Designing a nanobody against a Haloprofundus HalOD1 domain

The surface this nanobody covers is mostly beta strand, with a helix and short loops alongside, and it mixes hydrophobic side chains with charged ones. It belongs to a HalOD1 output domain-containing protein from Haloprofundus, and the sequence here may be just one domain of that protein.

Target sequence: MGCSQREFRRSQERALVVDVVEAVESVSGFEQSELPPLYETVDMEAVENAVRSGSGVVVGFEYSGHTVTVVDNSRLIVEPLERSE

Starting nanobody: QVQLQESGGGLVQAGGSLTLSCAVSGLTFSTYAFGWFRQAPGKEREFVAAIFVRNGRTYYTDSVKGRFTISRDNAKNTVFLQMNSLKPEDTAVYYCAAQRPSSHVFLLSWPTFEYWGQGTQVTVSS

Predicted structure:
């Protein structure tokens, strides 16, 4: 999987935590054991509640040097944090 | 006295383009995120696009991604929405709105925006 894509679709059948960790692994190339625990960085229950509150919701948060954005509870966007240079 | 003033709305045929502007005063422009929302008759106000002024990051709802572009001019404290390939379902009142985001977590939903403009009508005829 040498794909450079930063967008991921989710089926909503799995916990958001699973989809987020897999997306960040895919973008960063790190194994799951090399990533910080997501729950220590982000209140994922609150995030999941927000994304389920309706259509047209965009929630973003920082995880492992990336911005993770959930759009319409259907897409994940994973982007590196802004460079400070 | 924060003010957001939209302009640029109008009537356009399907497939056409419009550019909306939002002139902003009374706040520190660089510390805000700005969004465009739209409301069709009988519907809730829905998110369209947002831009974080500090870093230039943008977000779009799925139905407009690839057709609309949000941008800003920091020197003029102005936010823009370029709308291309317009469809009749884009017909709505478009609102500019502002929130001060957290650097760690953000939510772009209409209840989280503190300041609102008056709205500008966009009508797309088939």
């Amino acid at each position: 999987m040498g794909c450079s894509q930063r967008e991921f679709r989710r089926s909503q059948e799995r916990a958001l935590v699973v989809d987020v960790v897999e997306a960040v692994e895919s973008v960063s190339g790190f194994e799951q054991s090399e990533l910080p625990p997501l729950y220590e960085t982000v209140d994922m229950e609150a995030v999941e509640n927000a994304v389920r509150s309706g259509s047209g919701v965009v929630v973003g948060f920082e995880y492992s040097g990336h911005t993770v954005t959930v759009v319409d509870n259907s897409r994940l966007i994973v982007e590196p944090l802004e460079r400070s240079e | 006295q924060v003010q957001l003033q939209e302009s640029g709305g109008g009537l356009v045929q399907a497939g056409g383009s419009l550019t909306l502007s939002c002139a902003v005063s009374g706040l520190t422009f660089s510390t805000y995120a700005f969004g465009w929302f739209r409301q069709a008759p009988g519907k809730e106000r829905e998110f369209v696009a947002a831009i974080f002024v500090r870093n230039g990051r943008t977000y779009y709802t799925d139905s407009v991604k690839g057709r609309f572009t949000i941008s800003r001019d920091n020197a003029k404290n102005t936010v823009f929405l370029q709308m291309n390939s317009l469809k009749p379902e884009d017909t709505a009142v478009y609102y500019c709105a502002a929130q001060r985001p957290s650097s760690h977590v953000f939510l772009l939903s209409w209840p989280t925006f503190e300041y609102w403009g008056q709205g500008t009508q966009v009508t797309v005829s088939s």

The structures, and the effect inferred for each mutation, are computed rather than measured. At the start, nanobody CDR3 residues H104, F106 and L108 pair their backbones with target E62, G60 and V58, respectively. CDR2 residues R57 and Y59 lie over the neighboring surface, while framework residues F47, T61, D62 and K65 extend the footprint. Mutations are always in the nanobody, and each variant is compared with the parent sequence, meaning the best design up to that point.

1. When R57F is introduced into the parent sequence, predicted binding is essentially unchanged. The CDR2 arginine hydrogen-bonds to target T67 and forms a salt bridge with target E79, whereas phenylalanine simply rests against that glutamate. Those polar links seem to be worth little, perhaps because water competes for them. The parent is kept.

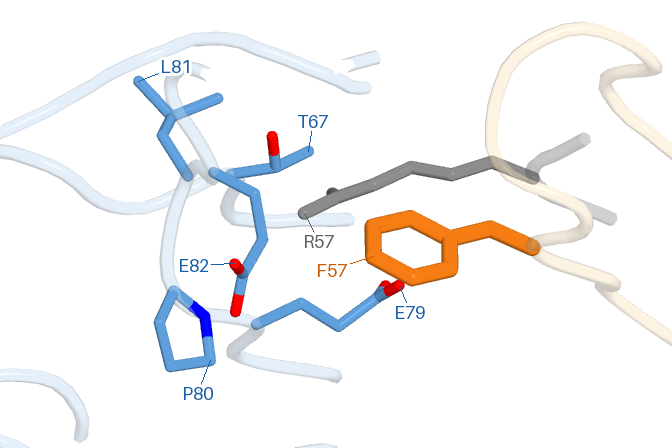
R57F, with the old side chain in gray, the new one in orange and target residues, including T67 and E79, in blue. These views use one predicted model apiece and draw its polar contacts as dashes; some don't hold up in repeat predictions, and the text doesn't count them.

2. In the R57T variant, predicted recognition of the target is about equal to the parent's. Threonine gives up the links to target T67 and E79 and finds no lasting partner, although nanobody Y59 gains a hydrogen bond to target T69. Position 57 apparently needs neither length nor charge. The mutation is not adopted.

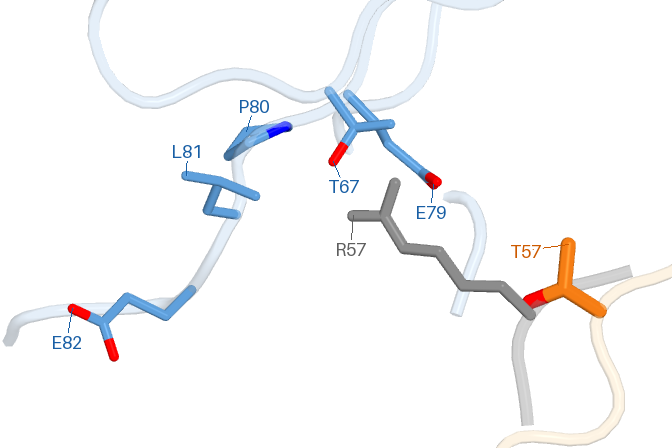
R57T beside target T67 and the stretch from E79 to E82.

3. Relative to the parent sequence, V105F is predicted to favor complex formation. Valine at this CDR3 position only grazes target G60 and F61, while phenylalanine settles against target V59. The larger ring probably buries hydrophobic surface that valine is too short to reach. V105F is carried forward.

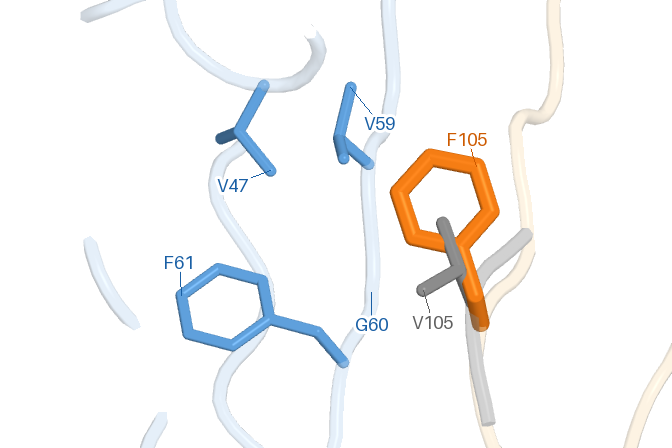
V105F among target V47, V59, G60 and F61.

4. When S109Y is added to the new parent, predicted binding weakens. Serine in this part of CDR3 has no consistent partner, while tyrosine meets target S53 and V57. Nanobody F105 also reaches target V42, but framework K65 loses touch with target R75. The added contacts do not translate into a benefit, for reasons that are unclear, and serine stays.

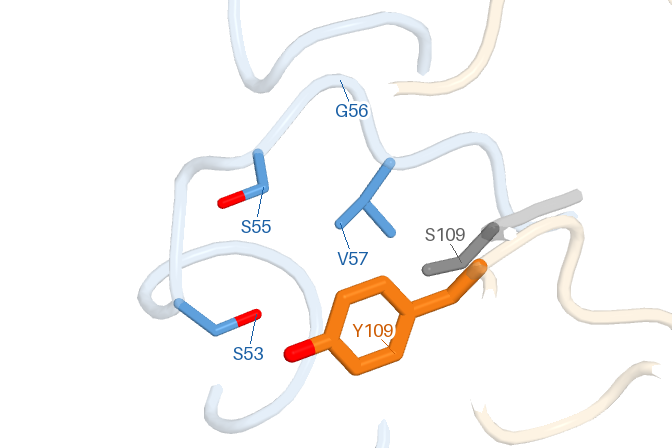
S109Y near target S53, S55, G56 and V57.

5. In the Y59V variant, modelled recognition roughly matches that of the parent sequence. The CDR2 tyrosine lies across target V58, T69 and I77 and hydrogen-bonds to target T69 and E79; valine retains only the V58 contact. Nanobody F106 gains target V59 as F47 slips off target G56. The ring and hydroxyl appear dispensable, but the parent is unchanged.

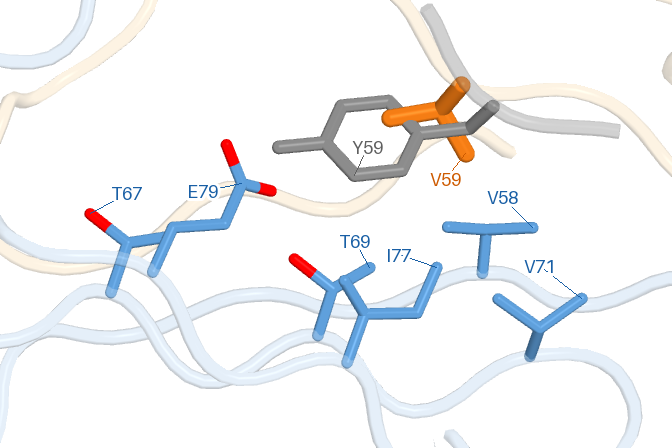
Y59V facing target residues that include V58, T69, I77 and E79.

6. Relative to the parent, R54S/S103T/L108F seems to leave computed complex formation unaffected. CDR2 position 54 loses a glancing contact with target S84, and CDR3 position 103 still only brushes target E62. Phenylalanine at 108 reproduces leucine's backbone hydrogen bond and packing with target V58, suggesting that either hydrophobic side chain fits. This set is not kept.

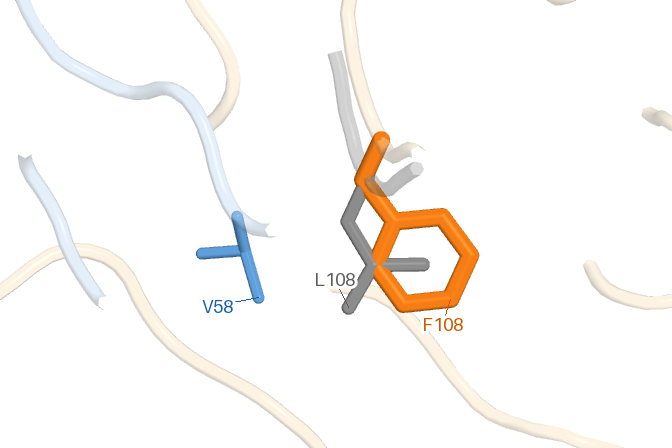
L108F next to target V58.

7. When N55S/R57H/Y59M is introduced into CDR2, predicted binding weakens sharply, and no reliable bound arrangement emerges. In the parent, N55 skims target E82, R57 engages target T67, E79 and P80, and Y59 covers target V58, T69 and I77. Positions 57 and 59 tolerate other single mutations, so these particular residues or their combination may be responsible. The variant is dropped.

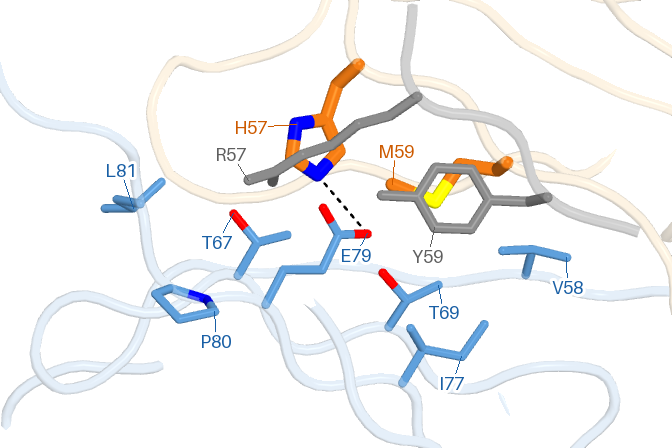
Y59M and R57H with target V58, T67, T69, I77 and E79 nearby.

8. In the L107I variant, predicted recognition improves over the parent sequence. Both isomers sit in CDR3 against target A50 on the helix and V59 on the strand. Around them, nanobody F47 gains a backbone hydrogen bond with target G56, F105 meets target F61, and S109 meets target V57, while nanobody Y60, D62 and K65 shed some contacts with target S74 and R75. Beta-branched isoleucine favors an extended backbone, which may help seat CDR3 along the strand. L107I joins the parent.

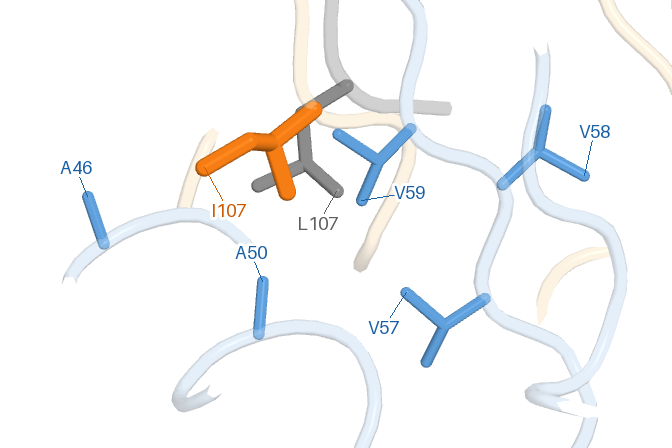
L107I with target A46, A50 and V57 through V59.

9. Relative to the parent, S103G/F106L/L108Y is predicted to strongly disfavor complex formation, and the nanobody cannot be placed with confidence. The parent's S103 hardly reaches target E62, but F106 and L108 pack and pair with target G60 and V58, respectively. A looser backbone, a lost ring or an added hydroxyl could each disturb that pairing, and this variant cannot separate them. It is discarded.

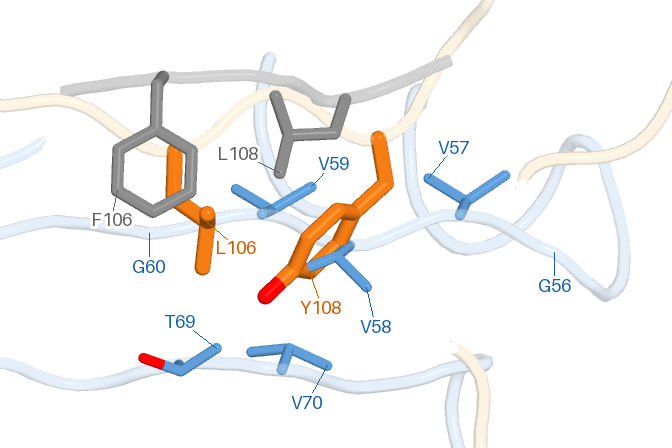
L108Y and F106L laid onto the earlier design's pose, near target G56 through G60 and T69.

10. When F34I/H104K/L108F is introduced, predicted binding improves. CDR1 position 34 makes no lasting target contact in either form. Lysine at 104 keeps the backbone pairing and packing with target E62 but loses histidine's additional hydrogen bond, and F108 holds target V58 as leucine does. Nanobody F105 now reaches target V42, and I107 reaches target A46. A positive charge near the glutamate may help, though no single mutation can be credited. All three are carried forward.

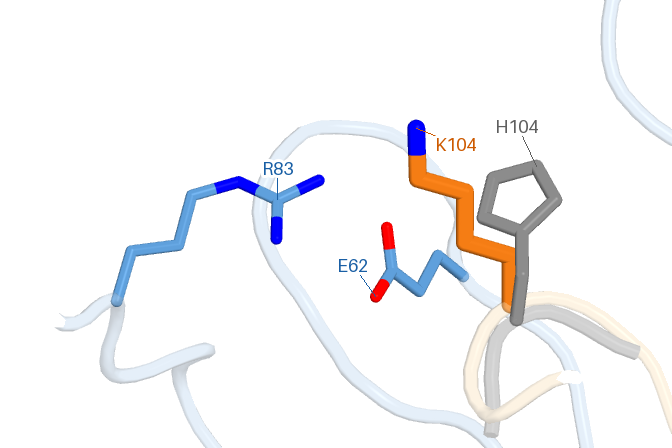
H104K beside target E62 and R83.

11. In the K104R variant, expected recognition is about the same as the parent's. Arginine preserves the backbone hydrogen bond and packing with target E62 and adds a salt bridge to it. The cost of stripping water from the charges may cancel that gain. Lysine stays.

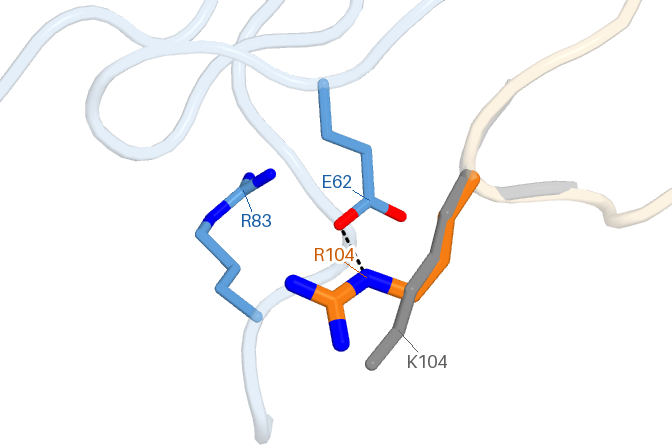
K104R beside target E62 and R83.

12. Relative to the parent sequence, F105Y disfavors the modelled complex. Phenylalanine nestles against target V42 and V47, whereas tyrosine lies against target D43 and F61. Nanobody F106 picks up target V58, but K104 loses its backbone pairing and packing with target E62. The hydroxyl plausibly steers the ring away from the valines and pulls its neighbor off the strand. F105 is retained.

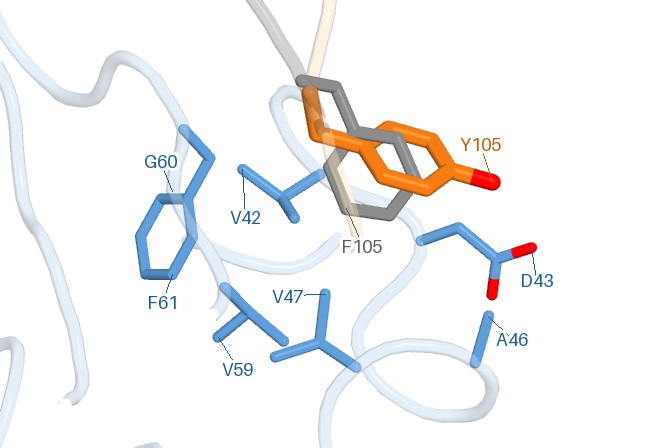
F105Y among target residues including V42, D43, V47 and F61.

13. When N55T/P101A/P111G is introduced, predicted binding hardly changes. Position 55 in CDR2 and positions 101 and 111 in CDR3 have no persistent target partner before or after. Proline restricts the backbone, but neither of these prolines seems necessary to present the loop. The parent stands.

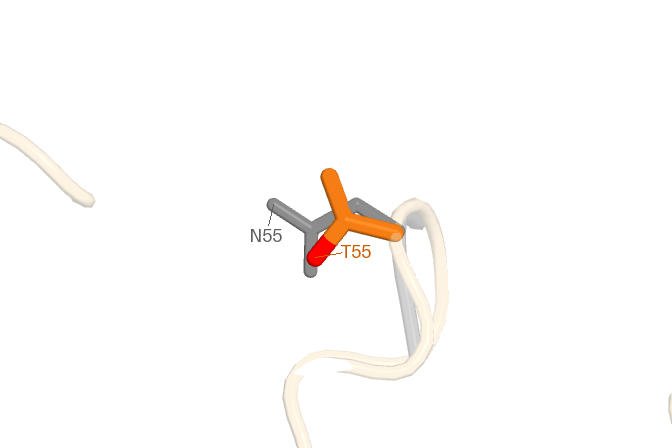
N55T, with no target residue close enough to be drawn.

14. In the K104Y/F105S/I107K variant, predicted recognition is far poorer than in the parent, with no dependable binding geometry. The parent's K104 pairs with target E62, F105 covers target V42 and V47, and I107 fits against target A46, A50 and V59. Serine and lysine are probably poor matches for that nonpolar patch, although their effects are not isolated. None of these mutations is kept.

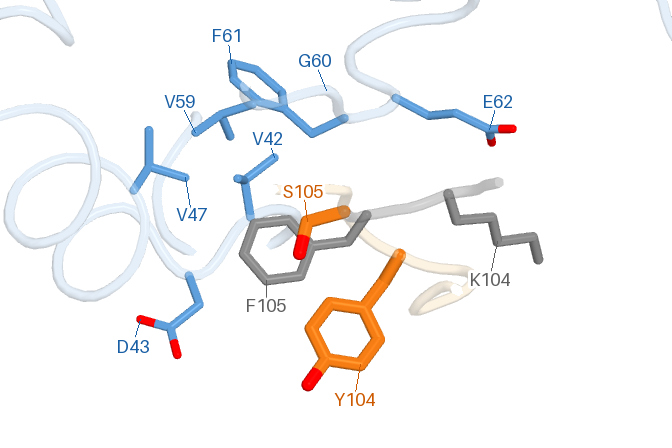
F105S and K104Y overlaid on the earlier design's pose, near target V42, V47, F61 and E62.

15. Relative to the parent, F108Y is predicted to disfavor complex formation by a wide margin. Tyrosine keeps the backbone hydrogen bond and packing with target V58, yet nanobody F105 loses target V42 and I107 loses target A46. The hydroxyl may be hard to accommodate and shift the loop, but the contacts do not fully explain so large a drop. Phenylalanine stays.

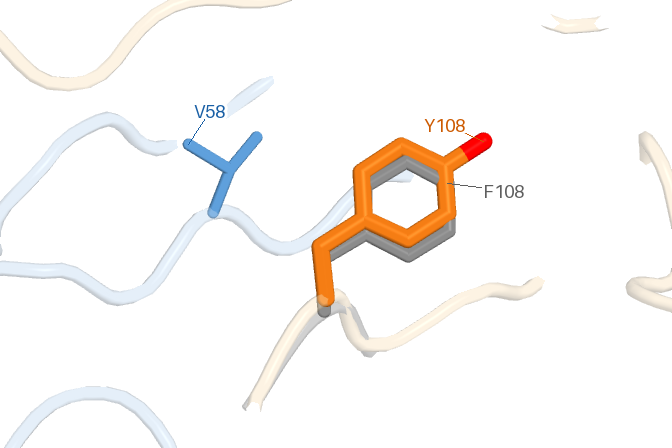
F108Y next to target V58.

16. When R57L/P101A/S103E is introduced into the parent sequence, predicted binding improves. Leucine gives up the salt bridge to target E79, glutamate at 103 loses serine's faint contact with target E62, and position 101 remains without a partner. None of the new side chains steadily touches the target, so the contacts leave this gain unexplained. The variant becomes the parent.

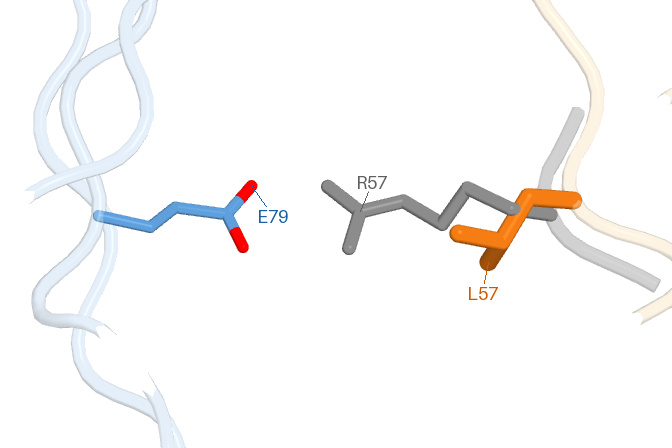
R57L near target E79.

17. In the K104R/F105L/F108K variant, computed recognition is much poorer, and no convincing complex forms. In the parent, K104 pairs with target E62, F105 touches target V42, V47 and F61, and F108 rests on target V58. K104R is tolerated alone in variant 11, which points toward the smaller side chain at 105, the charge at 108, or both. The parent is kept.

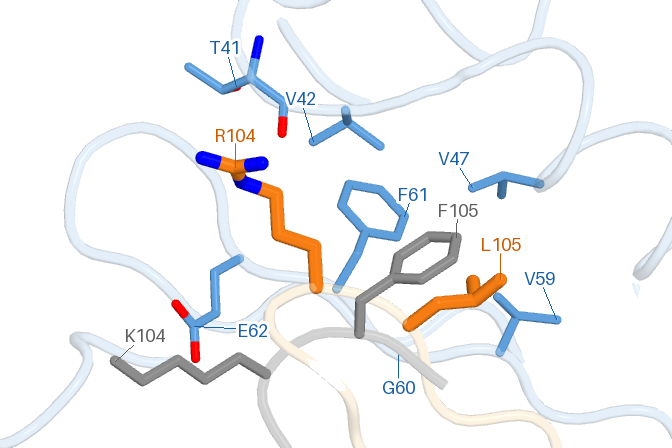
F105L and K104R with target residues including V42, V47, F61 and E62.

18. Relative to the parent, K104R/F105G/F108R is expected to strongly disfavor complex formation, and the nanobody's placement becomes uncertain. Glycine removes the ring that covers target V42, V47 and F61, and arginine brings a charge to the position beside target V58. Lost hydrophobic packing is again the likely cause, and the variant is set aside.

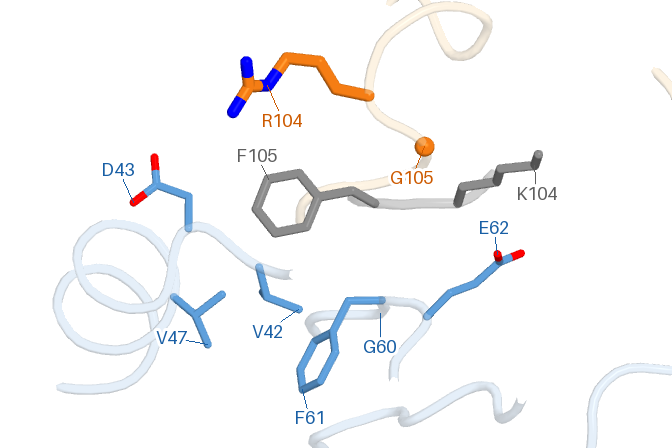
K104R and F105G superimposed on the earlier design's pose, near target V42, V47, F61 and E62.

19. When F108G is introduced, predicted binding falls steeply, leaving no trustworthy bound structure. Phenylalanine offers target V58 both a backbone hydrogen bond and side-chain packing. Glycine could in principle still make the bond, so the missing bulk, the added flexibility, or both probably account for the loss. The mutation is rejected.

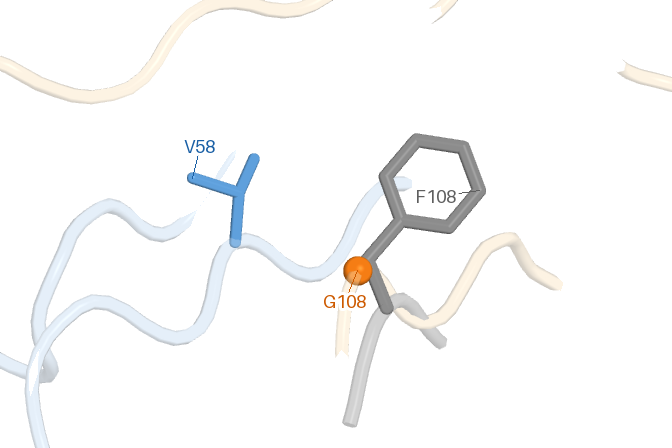
F108G next to target V58.

The best design overall is variant 16, which carries F34I/R57L/P101A/S103E/H104K/V105F/L107I/L108F. Its predicted binding is far better than that of the starting nanobody, and its interface is modelled with confidence.

Final sequence: QVQLQESGGGLVQAGGSLTLSCAVSGLTFSTYAIGWFRQAPGKEREFVAAIFVRNGLTYYTDSVKGRFTISRDNAKNTVFLQMNSLKPEDTAVYYCAAQRASEKFFIFSWPTFEYWGQGTQVTVSS

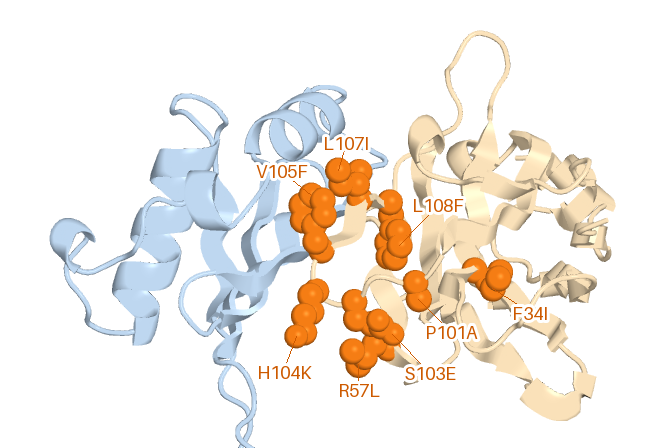
The whole final complex, with the target in pale blue, the nanobody in pale orange and side chains that differ from the start as orange spheres.

Against this target, the predictions favor a CDR3 that runs alongside the target strand, with nanobody positions 104, 106 and 108 pairing their backbones with target E62, G60 and V58. Hydrophobic side chains appear to secure that pairing. Phenylalanine is preferred at 105, against target V42, V47 and F61, and isoleucine at 107, against target A46, A50 and V59. Position 108 takes phenylalanine or leucine, and 104 takes lysine or arginine about equally well. Nanobody F106 is sensible to keep, although it is never changed alone.

Framework F47 on target G56 and V58, and framework D62 with its salt bridge to target R75, extend the interface but are untested. CDR2 positions 57 and 59 tolerate the single mutations tried, though changing them together with 55 fares badly. The predictions argue against tyrosine at nanobody positions 105, 108 or 109, glycine at 108, and combinations that shrink 105 while placing a positive charge at 107 or 108.